The target, a SpoIIAA-like protein from Pontibacter: MLLHRDGLIELNYDPATDILSVSWPDINIYSRTQITYSFAKLREVIAFYDIKKLLIDSRFNQVLIDEEAYSELIRELHGNLRSTRLAMTARLGSLTKLREEKAKQHAKQLIDELKPSFAFRNFDDAGMALQWLKAG

The starting design, a 73-residue minibinder: NNEEVFYIKEEYGGVINAIIVAKLEDDTYRLILVIKVLEKNKKLTIIRPGLTKEELEEILKYVDDFIEYAKSL

Co-folded model of the target and the binder:
């Protein structure tokens, strides 16, 4: 079921499994302000419905800002999510191995730094990501 | 895996109440009931997995009582 739509994201919720899914947006200098709004809405939805499981689909988006600027956006997102009861986040990555390995390492590094309130894992298969989320 | 979903969200008298009901393949129900009192910034959340239809219907009879309880917090 659709819980939120804006110009960048759609939040689709499966109440049977308690899984909220988001297709990660394109991130560039033109979307930066809107992405902060979309991240606040993501937190708002998770907090309101007490959602425990998040699937981030990063297979088809582009990040066209430098690494430090992207790290700041991700820190903002994780800061927002700390006020929720989110327990698990699965990241579903790109099929292109070269960019995906760097993205996995960056995501892992940020998670280790932030001491998240939720368990985090990278996946390259949608079925395996869903299986992991359903098992928790 | 989710075959049927019922959803309402209403705002009245400074209270938001939201109800999500999912029927699962095993013929059990999951209920998500959220009541937010805007003036007090207080929220009551009731999440019940594994309900029978009868148990679900019983809980839903008391939504107004849950609203009054949330106002008292």
């Amino acid at each position: 079921m659709l819980l939120h739509r804006d110009g960048l994201i759609e939040l689709n919720y499966d109440p049977a499994t308690d899984i909220l899914s988001v297709s990660w947006p394109d991130i560039n200098i033109y979307s930066r302000t809107q992405i902060t709004y979309s991240f606040a809405k993501l937190r708002e939805v998770i907090a309101f419905y007490d959602i425990k499981k998040l699937l981030i689909d990063s297979r088809f988006n582009q990040v066209l800002i430098d690494e430090e600027a992207y790290s700041e956006l991700i820190r903002e997102l994780h800061g927002n999510l700390r006020s929720t009861r989110l327990a698990m986040t699965a990241r579903l990555g790109s099929l292109t191995k070269l960019r995906e390995e760097k993205a996995k390492q960056h995501a892992k590094q940020l998670i280790d730094e932030l001491k998240p309130s939720f368990a985090f894992r990278n996946f390259d298969d949608a079925g395996m990501a869903l299986q992991w989320l359903k098992a928790g | 895996n989710n075959e049927e979903v019922f959803y309402i969200k209403e705002e009245y008298g400074g209270v938001i109440n939201a109800i999500i009901v999912a029927k699962l393949e095993d013929d059990t129900y999951r209920l998500i009931l959220v009541i937010k009192v805007l003036e007090k910034n207080k929220k009551l959340t009731i999440i019940r997995p594994g309900l029978t239809k009868e148990e679900l219907e019983e809980i839903l009879k008391y939504v107004d009582d849950f609203i009054e309880y949330a106002k008292s917090l």

The site comprised the target's strand residues Met1, Leu3, Tyr13 and Asp14, loop residues Pro15, Ala16, Asp50 and Lys52, and helical Ala47, Phe48 and Tyr49. The binder faced this largely nonpolar patch with side chains from four strands. All structures and binding effects described here were computed, and none were measured.

## Trial 1: Asn2 to Ser

Changing asparagine 2 to serine yielded a binder predicted to grip the target about as firmly as the starting design. In this binder loop, asparagine had no persistent target contact. Serine grazed the target's Asp14 and Ala16, while binder Ala22 lost touch with Ala16. The edit was not kept.

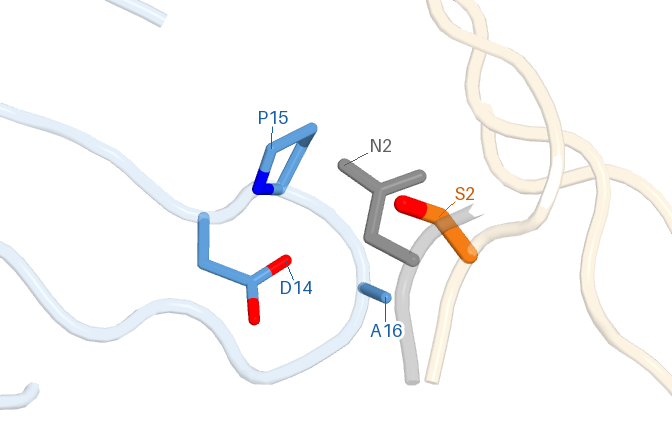
Asparagine 2 to serine near target Asp14, Pro15 and Ala16, with the old side chain gray, the new one orange and target residues blue. Dashes in these pictures mark polar contacts in a single prediction; the text counts only contacts that most of the models share.

## Trial 2: Asn2 to Glu

With asparagine 2 changed to glutamate, the starting design was roughly matched in predicted binding, and it stayed in place. Neither side chain engaged the target consistently, so the added charge probably faced solvent.

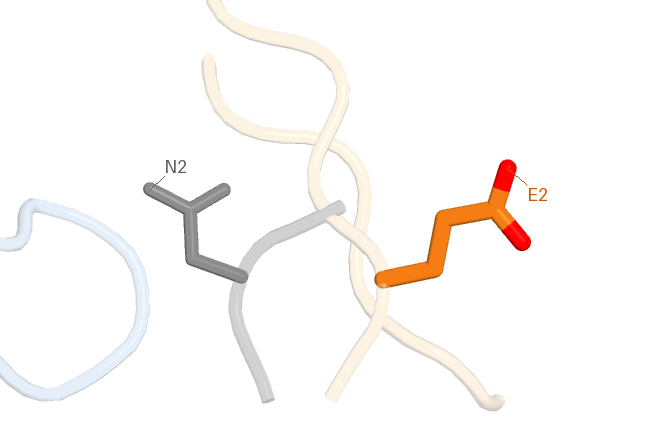
Asparagine 2 to glutamate, with no target residue near enough to draw.

## Trial 3: Ala22 to Ser

Compared with the starting design, the binder carrying alanine 22 to serine showed a large loss of predicted affinity. On the second strand, alanine had rested against the target's Pro15 and Ala16. The variant could not be placed reliably, perhaps because a hydroxyl is costly to bury beside nonpolar groups.

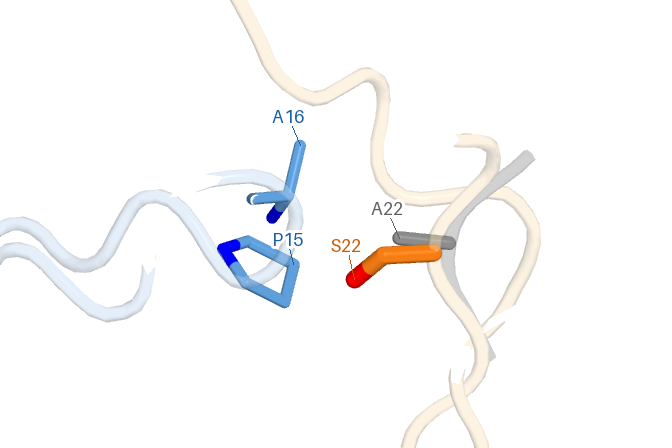
Alanine 22 to serine, overlaid on the earlier pose beside target Pro15 and Ala16.

## Trial 4: Leu24 to Lys

Changing leucine 24 to lysine gave a far weaker predicted grip. Leucine, further along the second strand, had covered the target's Ala16, and lysine left the binding arrangement uncertain. A methyl group offers nothing to a charge, which may explain the loss.

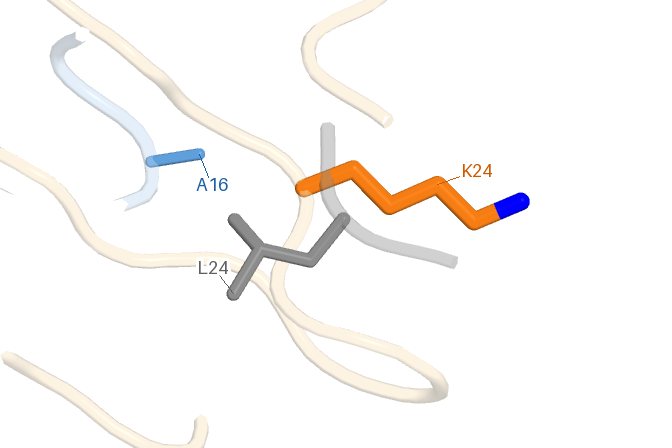
Leucine 24 to lysine, overlaid on the earlier pose beside target Ala16.

## Trial 5: Ile20 to Glu

Against isoleucine 20 to glutamate, the starting design remained much the better predicted binder. This second-strand isoleucine nestled among the target's Met1, Tyr13, Pro15 and Tyr49. No trustworthy complex emerged with glutamate, plausibly because its carboxylate would shed water without finding a countercharge.

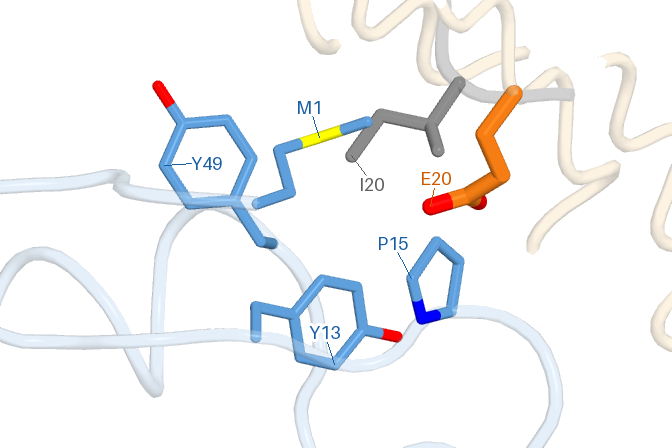
Isoleucine 20 to glutamate among target Met1, Tyr13, Pro15 and Tyr49.

## Trial 6: Ala18 to Val

The binder carrying alanine 18 to valine showed a steep fall in predicted affinity. Alanine, also on the second strand, had lain against the target's Phe48, whereas the valine variant had no dependable placement. Both residues are nonpolar, so lack of room for the extra methyls was the likelier problem.

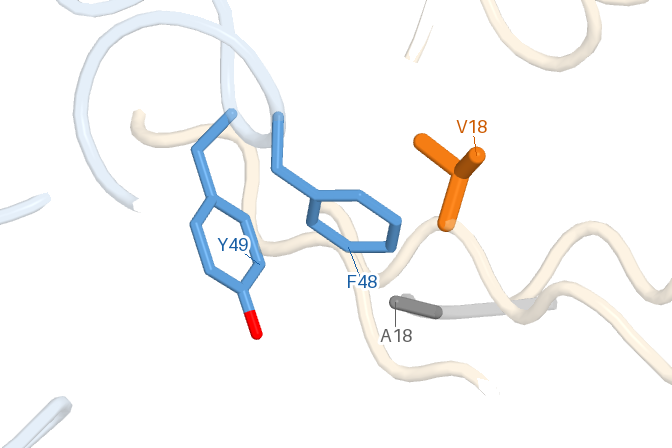
Alanine 18 to valine, overlaid on the earlier pose beside target Phe48 and Tyr49.

## Trial 7: Ile20 to Phe

Changing isoleucine 20 to phenylalanine yielded a binder predicted to hold the target far less firmly. Isoleucine's fit among the target's Met1, Tyr13, Pro15 and Tyr49 gave way to an uncertain complex. Taken with the glutamate result, this suggested that the hollow required the right shape as well as nonpolar chemistry.

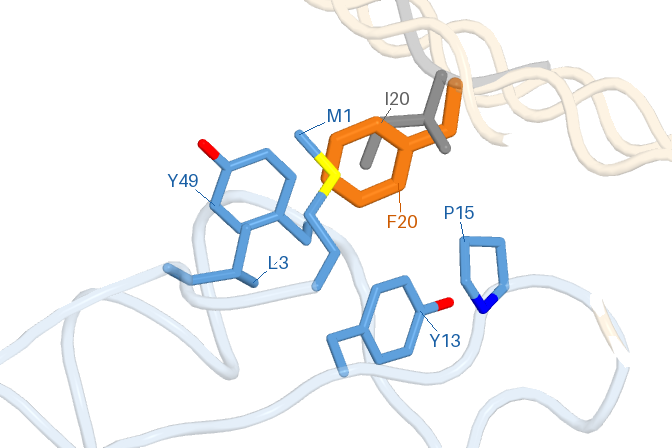
Isoleucine 20 to phenylalanine among target Met1, Leu3, Tyr13, Pro15 and Tyr49.

## Trial 8: Lys9 to Asn

Changing lysine 9 to asparagine roughly matched the starting design in predicted binding. On the first strand, lysine had leaned on the target's Phe48, while asparagine hydrogen-bonded to the target's Tyr49 instead. The exchange apparently evened out, and lysine stayed.

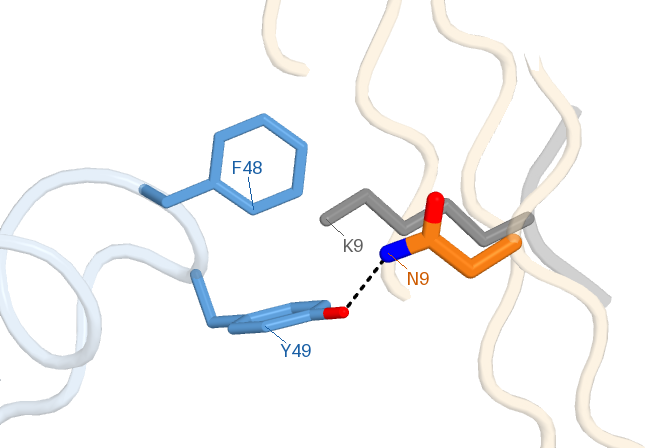
Lysine 9 to asparagine beside target Phe48 and Tyr49.

## Trial 9: Val34 to Ala

The binder carrying valine 34 to alanine showed a gain in predicted affinity and became the best design so far. On the third strand, valine had touched the target's Phe48 and Tyr49; alanine kept only Phe48. However, binder Ala18 now reached Tyr49, and binder Thr45 hydrogen-bonded to the Phe48 backbone and met the target's Asp50. Removing bulk seemingly let the neighbours settle closer, so an edit is best read across the whole interface.

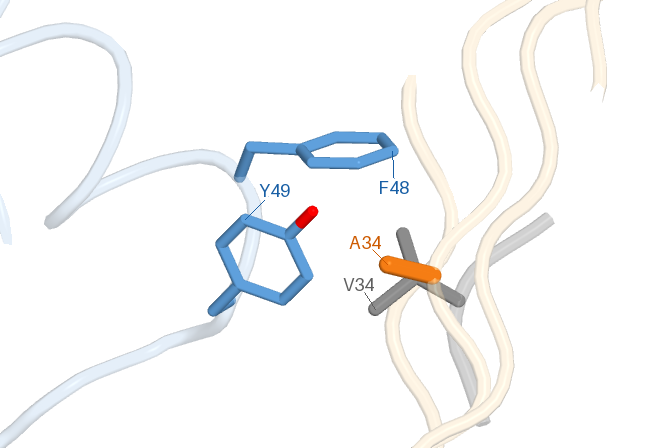
Valine 34 to alanine beside target Phe48 and Tyr49.

## Trial 10: Ala34 to Ile

Changing alanine 34 to isoleucine produced a much weaker predicted grip than that of the best design so far. Isoleucine reached the target's Tyr49 as well as Phe48. But binder Ala18 lost Tyr49, binder Ile20 lost the target's Tyr13, and binder Thr45 lost its hydrogen bond. Like valine, the larger side chain probably propped the surfaces apart.

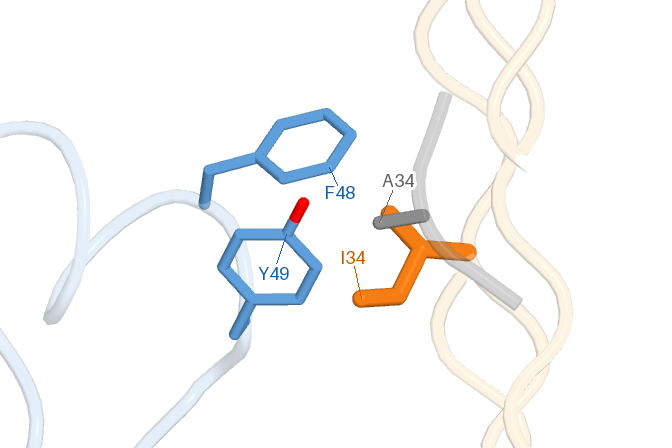
Alanine 34 to isoleucine beside target Phe48 and Tyr49.

## Trial 11: Lys43 to Asp

With lysine 43 changed to aspartate, the best design so far was about equalled in predicted binding. This fourth-strand lysine, originally hydrogen-bonded to the backbone of the target's Ala47, by now only brushed that residue. Aspartate brushed both Ala47 and Phe48. Charge seemed to matter little with such light contact, and the edit was dropped.

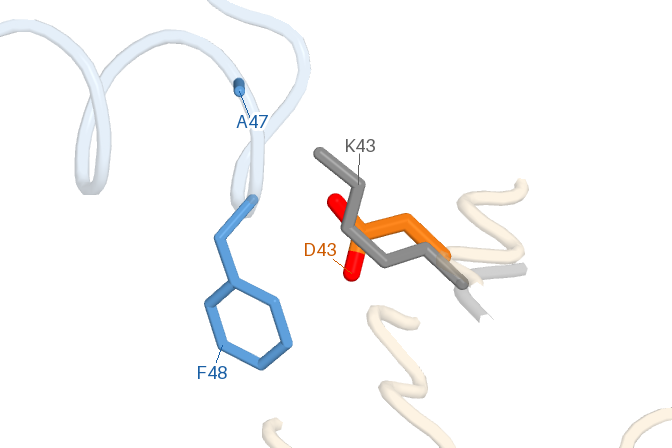
Lysine 43 to aspartate near target Ala47 and Phe48.

## Trial 12: Tyr7 to Glu

The binder carrying tyrosine 7 to glutamate showed a loss of predicted affinity. From the first strand, tyrosine had lain against the target's Met1, Leu3 and Tyr49 and hydrogen-bonded to Tyr49. Glutamate preserved all but the Leu3 contact, suggesting that the ring's broad nonpolar surface contributed beyond the hydrogen bond.

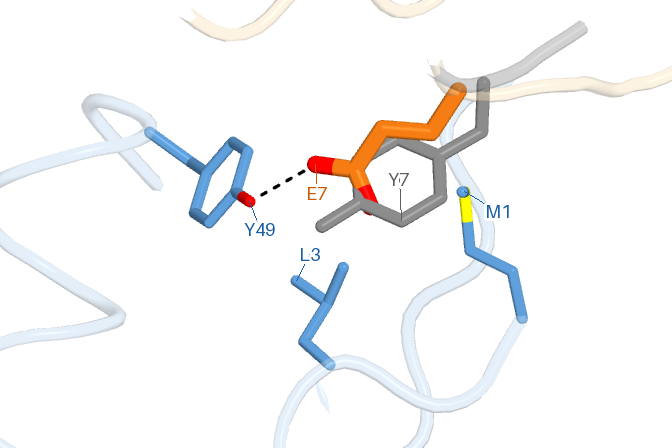
Tyrosine 7 to glutamate beside target Met1, Leu3 and Tyr49.

## Trial 13: Thr45 to His

Changing threonine 45 to histidine yielded a binder predicted to grip far less firmly. On the fourth strand, threonine had hydrogen-bonded to the target's Phe48 backbone while touching Tyr49 and Asp50. Histidine left no convincing arrangement. Its ring can form hydrogen bonds, but probably could not fit where the compact threonine did.

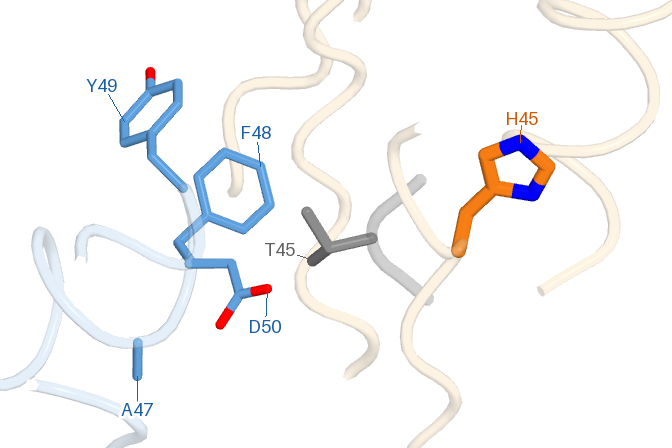
Threonine 45 to histidine, overlaid on the earlier pose beside target Ala47, Phe48, Tyr49 and Asp50.

## Trial 14: Asn2 to Gln

Changing asparagine 2 to glutamine left the best design so far about matched in predicted binding. In the Ala34 design, asparagine touched the target's Ala16, while glutamine made no lasting contact. That touch appeared dispensable, though asparagine was retained.

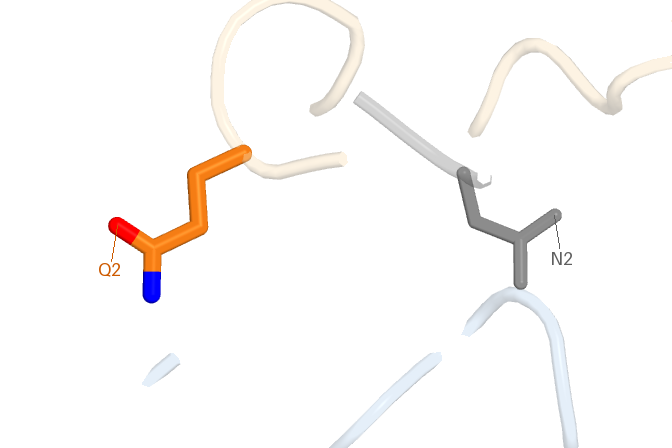
Asparagine 2 to glutamine, with no target residue near enough to draw.

## Trial 15: Ile20 to Phe

Isoleucine 20 to phenylalanine, now tried alongside Ala34, brought a large loss of predicted affinity. Isoleucine had still filled the space among the target's Met1, Tyr13, Pro15 and Tyr49, and the variant again lacked a reliable placement. Trimming binder position 34 had apparently made no room for a ring here.

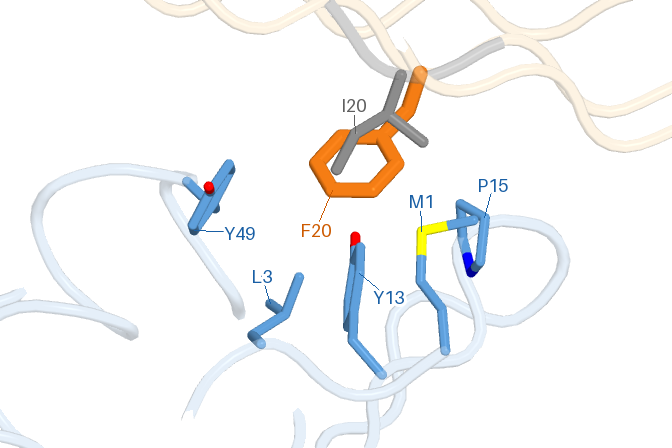
Isoleucine 20 to phenylalanine among target Met1, Leu3, Tyr13, Pro15 and Tyr49.

## Trial 16: Leu24 to Tyr

Changing leucine 24 to tyrosine weakened the predicted grip greatly. Leucine's contact with the target's Ala16 gave way to an ill-defined complex. Both lysine and tyrosine are longer and polar-tipped, so a compact nonpolar residue may be needed, although this modest contact hardly explained losses so large.

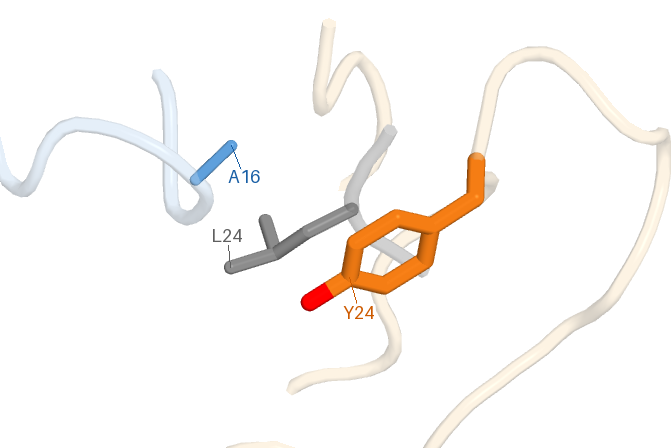
Leucine 24 to tyrosine, overlaid on the earlier pose beside target Ala16.

## Trial 17: Tyr7 to Asp

Against tyrosine 7 to aspartate, the best design so far remained by far the better predicted binder. Tyrosine had spanned the target's Met1, Leu3 and Tyr49, but the aspartate variant could not be positioned with confidence. Being shorter than glutamate, aspartate may have lost the hydrogen bond to Tyr49 along with the ring's surface.

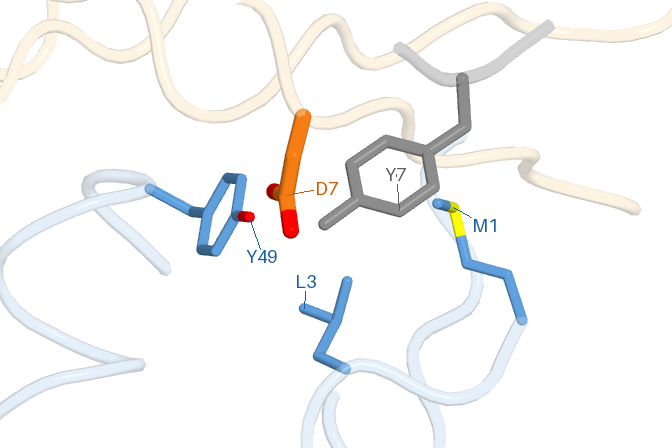
Tyrosine 7 to aspartate, overlaid on the earlier pose beside target Met1, Leu3 and Tyr49.

## Trial 18: Lys43 to Ile

The binder carrying lysine 43 to isoleucine showed a gain in predicted affinity and became the best design so far. Where lysine had skimmed the target's Ala47, isoleucine sat against the target's Phe48. A branched hydrocarbon probably covered that aromatic residue better than either lysine or aspartate.

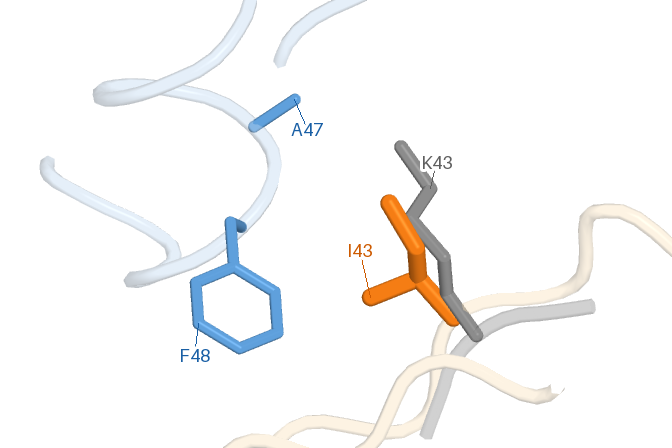
Lysine 43 to isoleucine beside target Ala47 and Phe48.

## Trial 19: Lys36 to Trp

Changing lysine 36 to tryptophan yielded a binder predicted to grip about as firmly as the best design so far. Both third-strand side chains touched the target's Phe48, and tryptophan also reached the target's Glu44. Lysine's hydrocarbon stem may already have sufficed, and the edit was not kept.

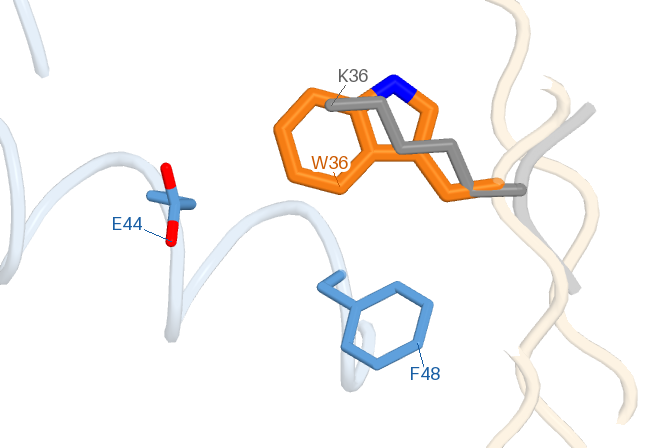
Lysine 36 to tryptophan beside target Glu44 and Phe48.

## What the target wanted

The best design overall carried valine 34 to alanine and lysine 43 to isoleucine. It was predicted to bind far better than the starting design, with a confidently modelled interface.

Its sequence: NNEEVFYIKEEYGGVINAIIVAKLEDDTYRLILAIKVLEKNKILTIIRPGLTKEELEEILKYVDDFIEYAKSL

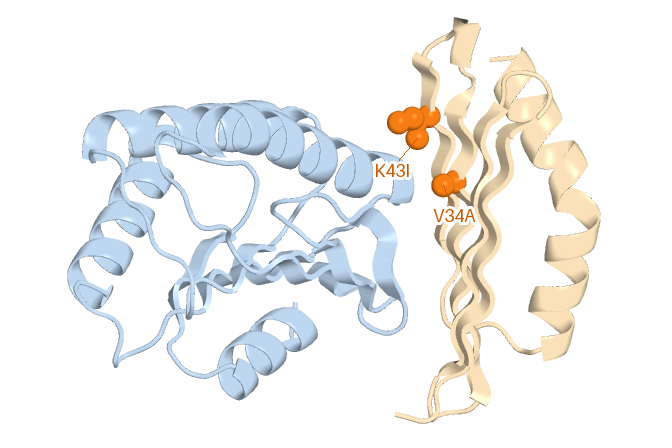
The final complex, with the target pale blue, the binder pale orange and the changed side chains as orange spheres.

The predictions favored a close, mostly nonpolar fit. Binder Ile20 filled the hollow among the target's Met1, Tyr13, Pro15 and Tyr49. Around the target's Phe48, small alanines were preferred at binder positions 18 and 34, with a nonpolar isoleucine at 43. Binder Ala22 and Leu24 suited the target's Pro15 and Ala16. Binder Tyr7 supplied a ring against the target's Met1 and a hydrogen bond to Tyr49, while compact Thr45 bonded to the Phe48 backbone.

The binder's Val5, Ile16, Arg30, Ile32 and Ile47 also made contacts, but their importance went untested. Its positions 2, 9 and 36 tolerated the replacements tried. The predictions argued against extra bulk at binder positions 18, 20, 34 and 45, acids at 7 and 20, a hydroxyl at 22, and long polar-tipped side chains at 24.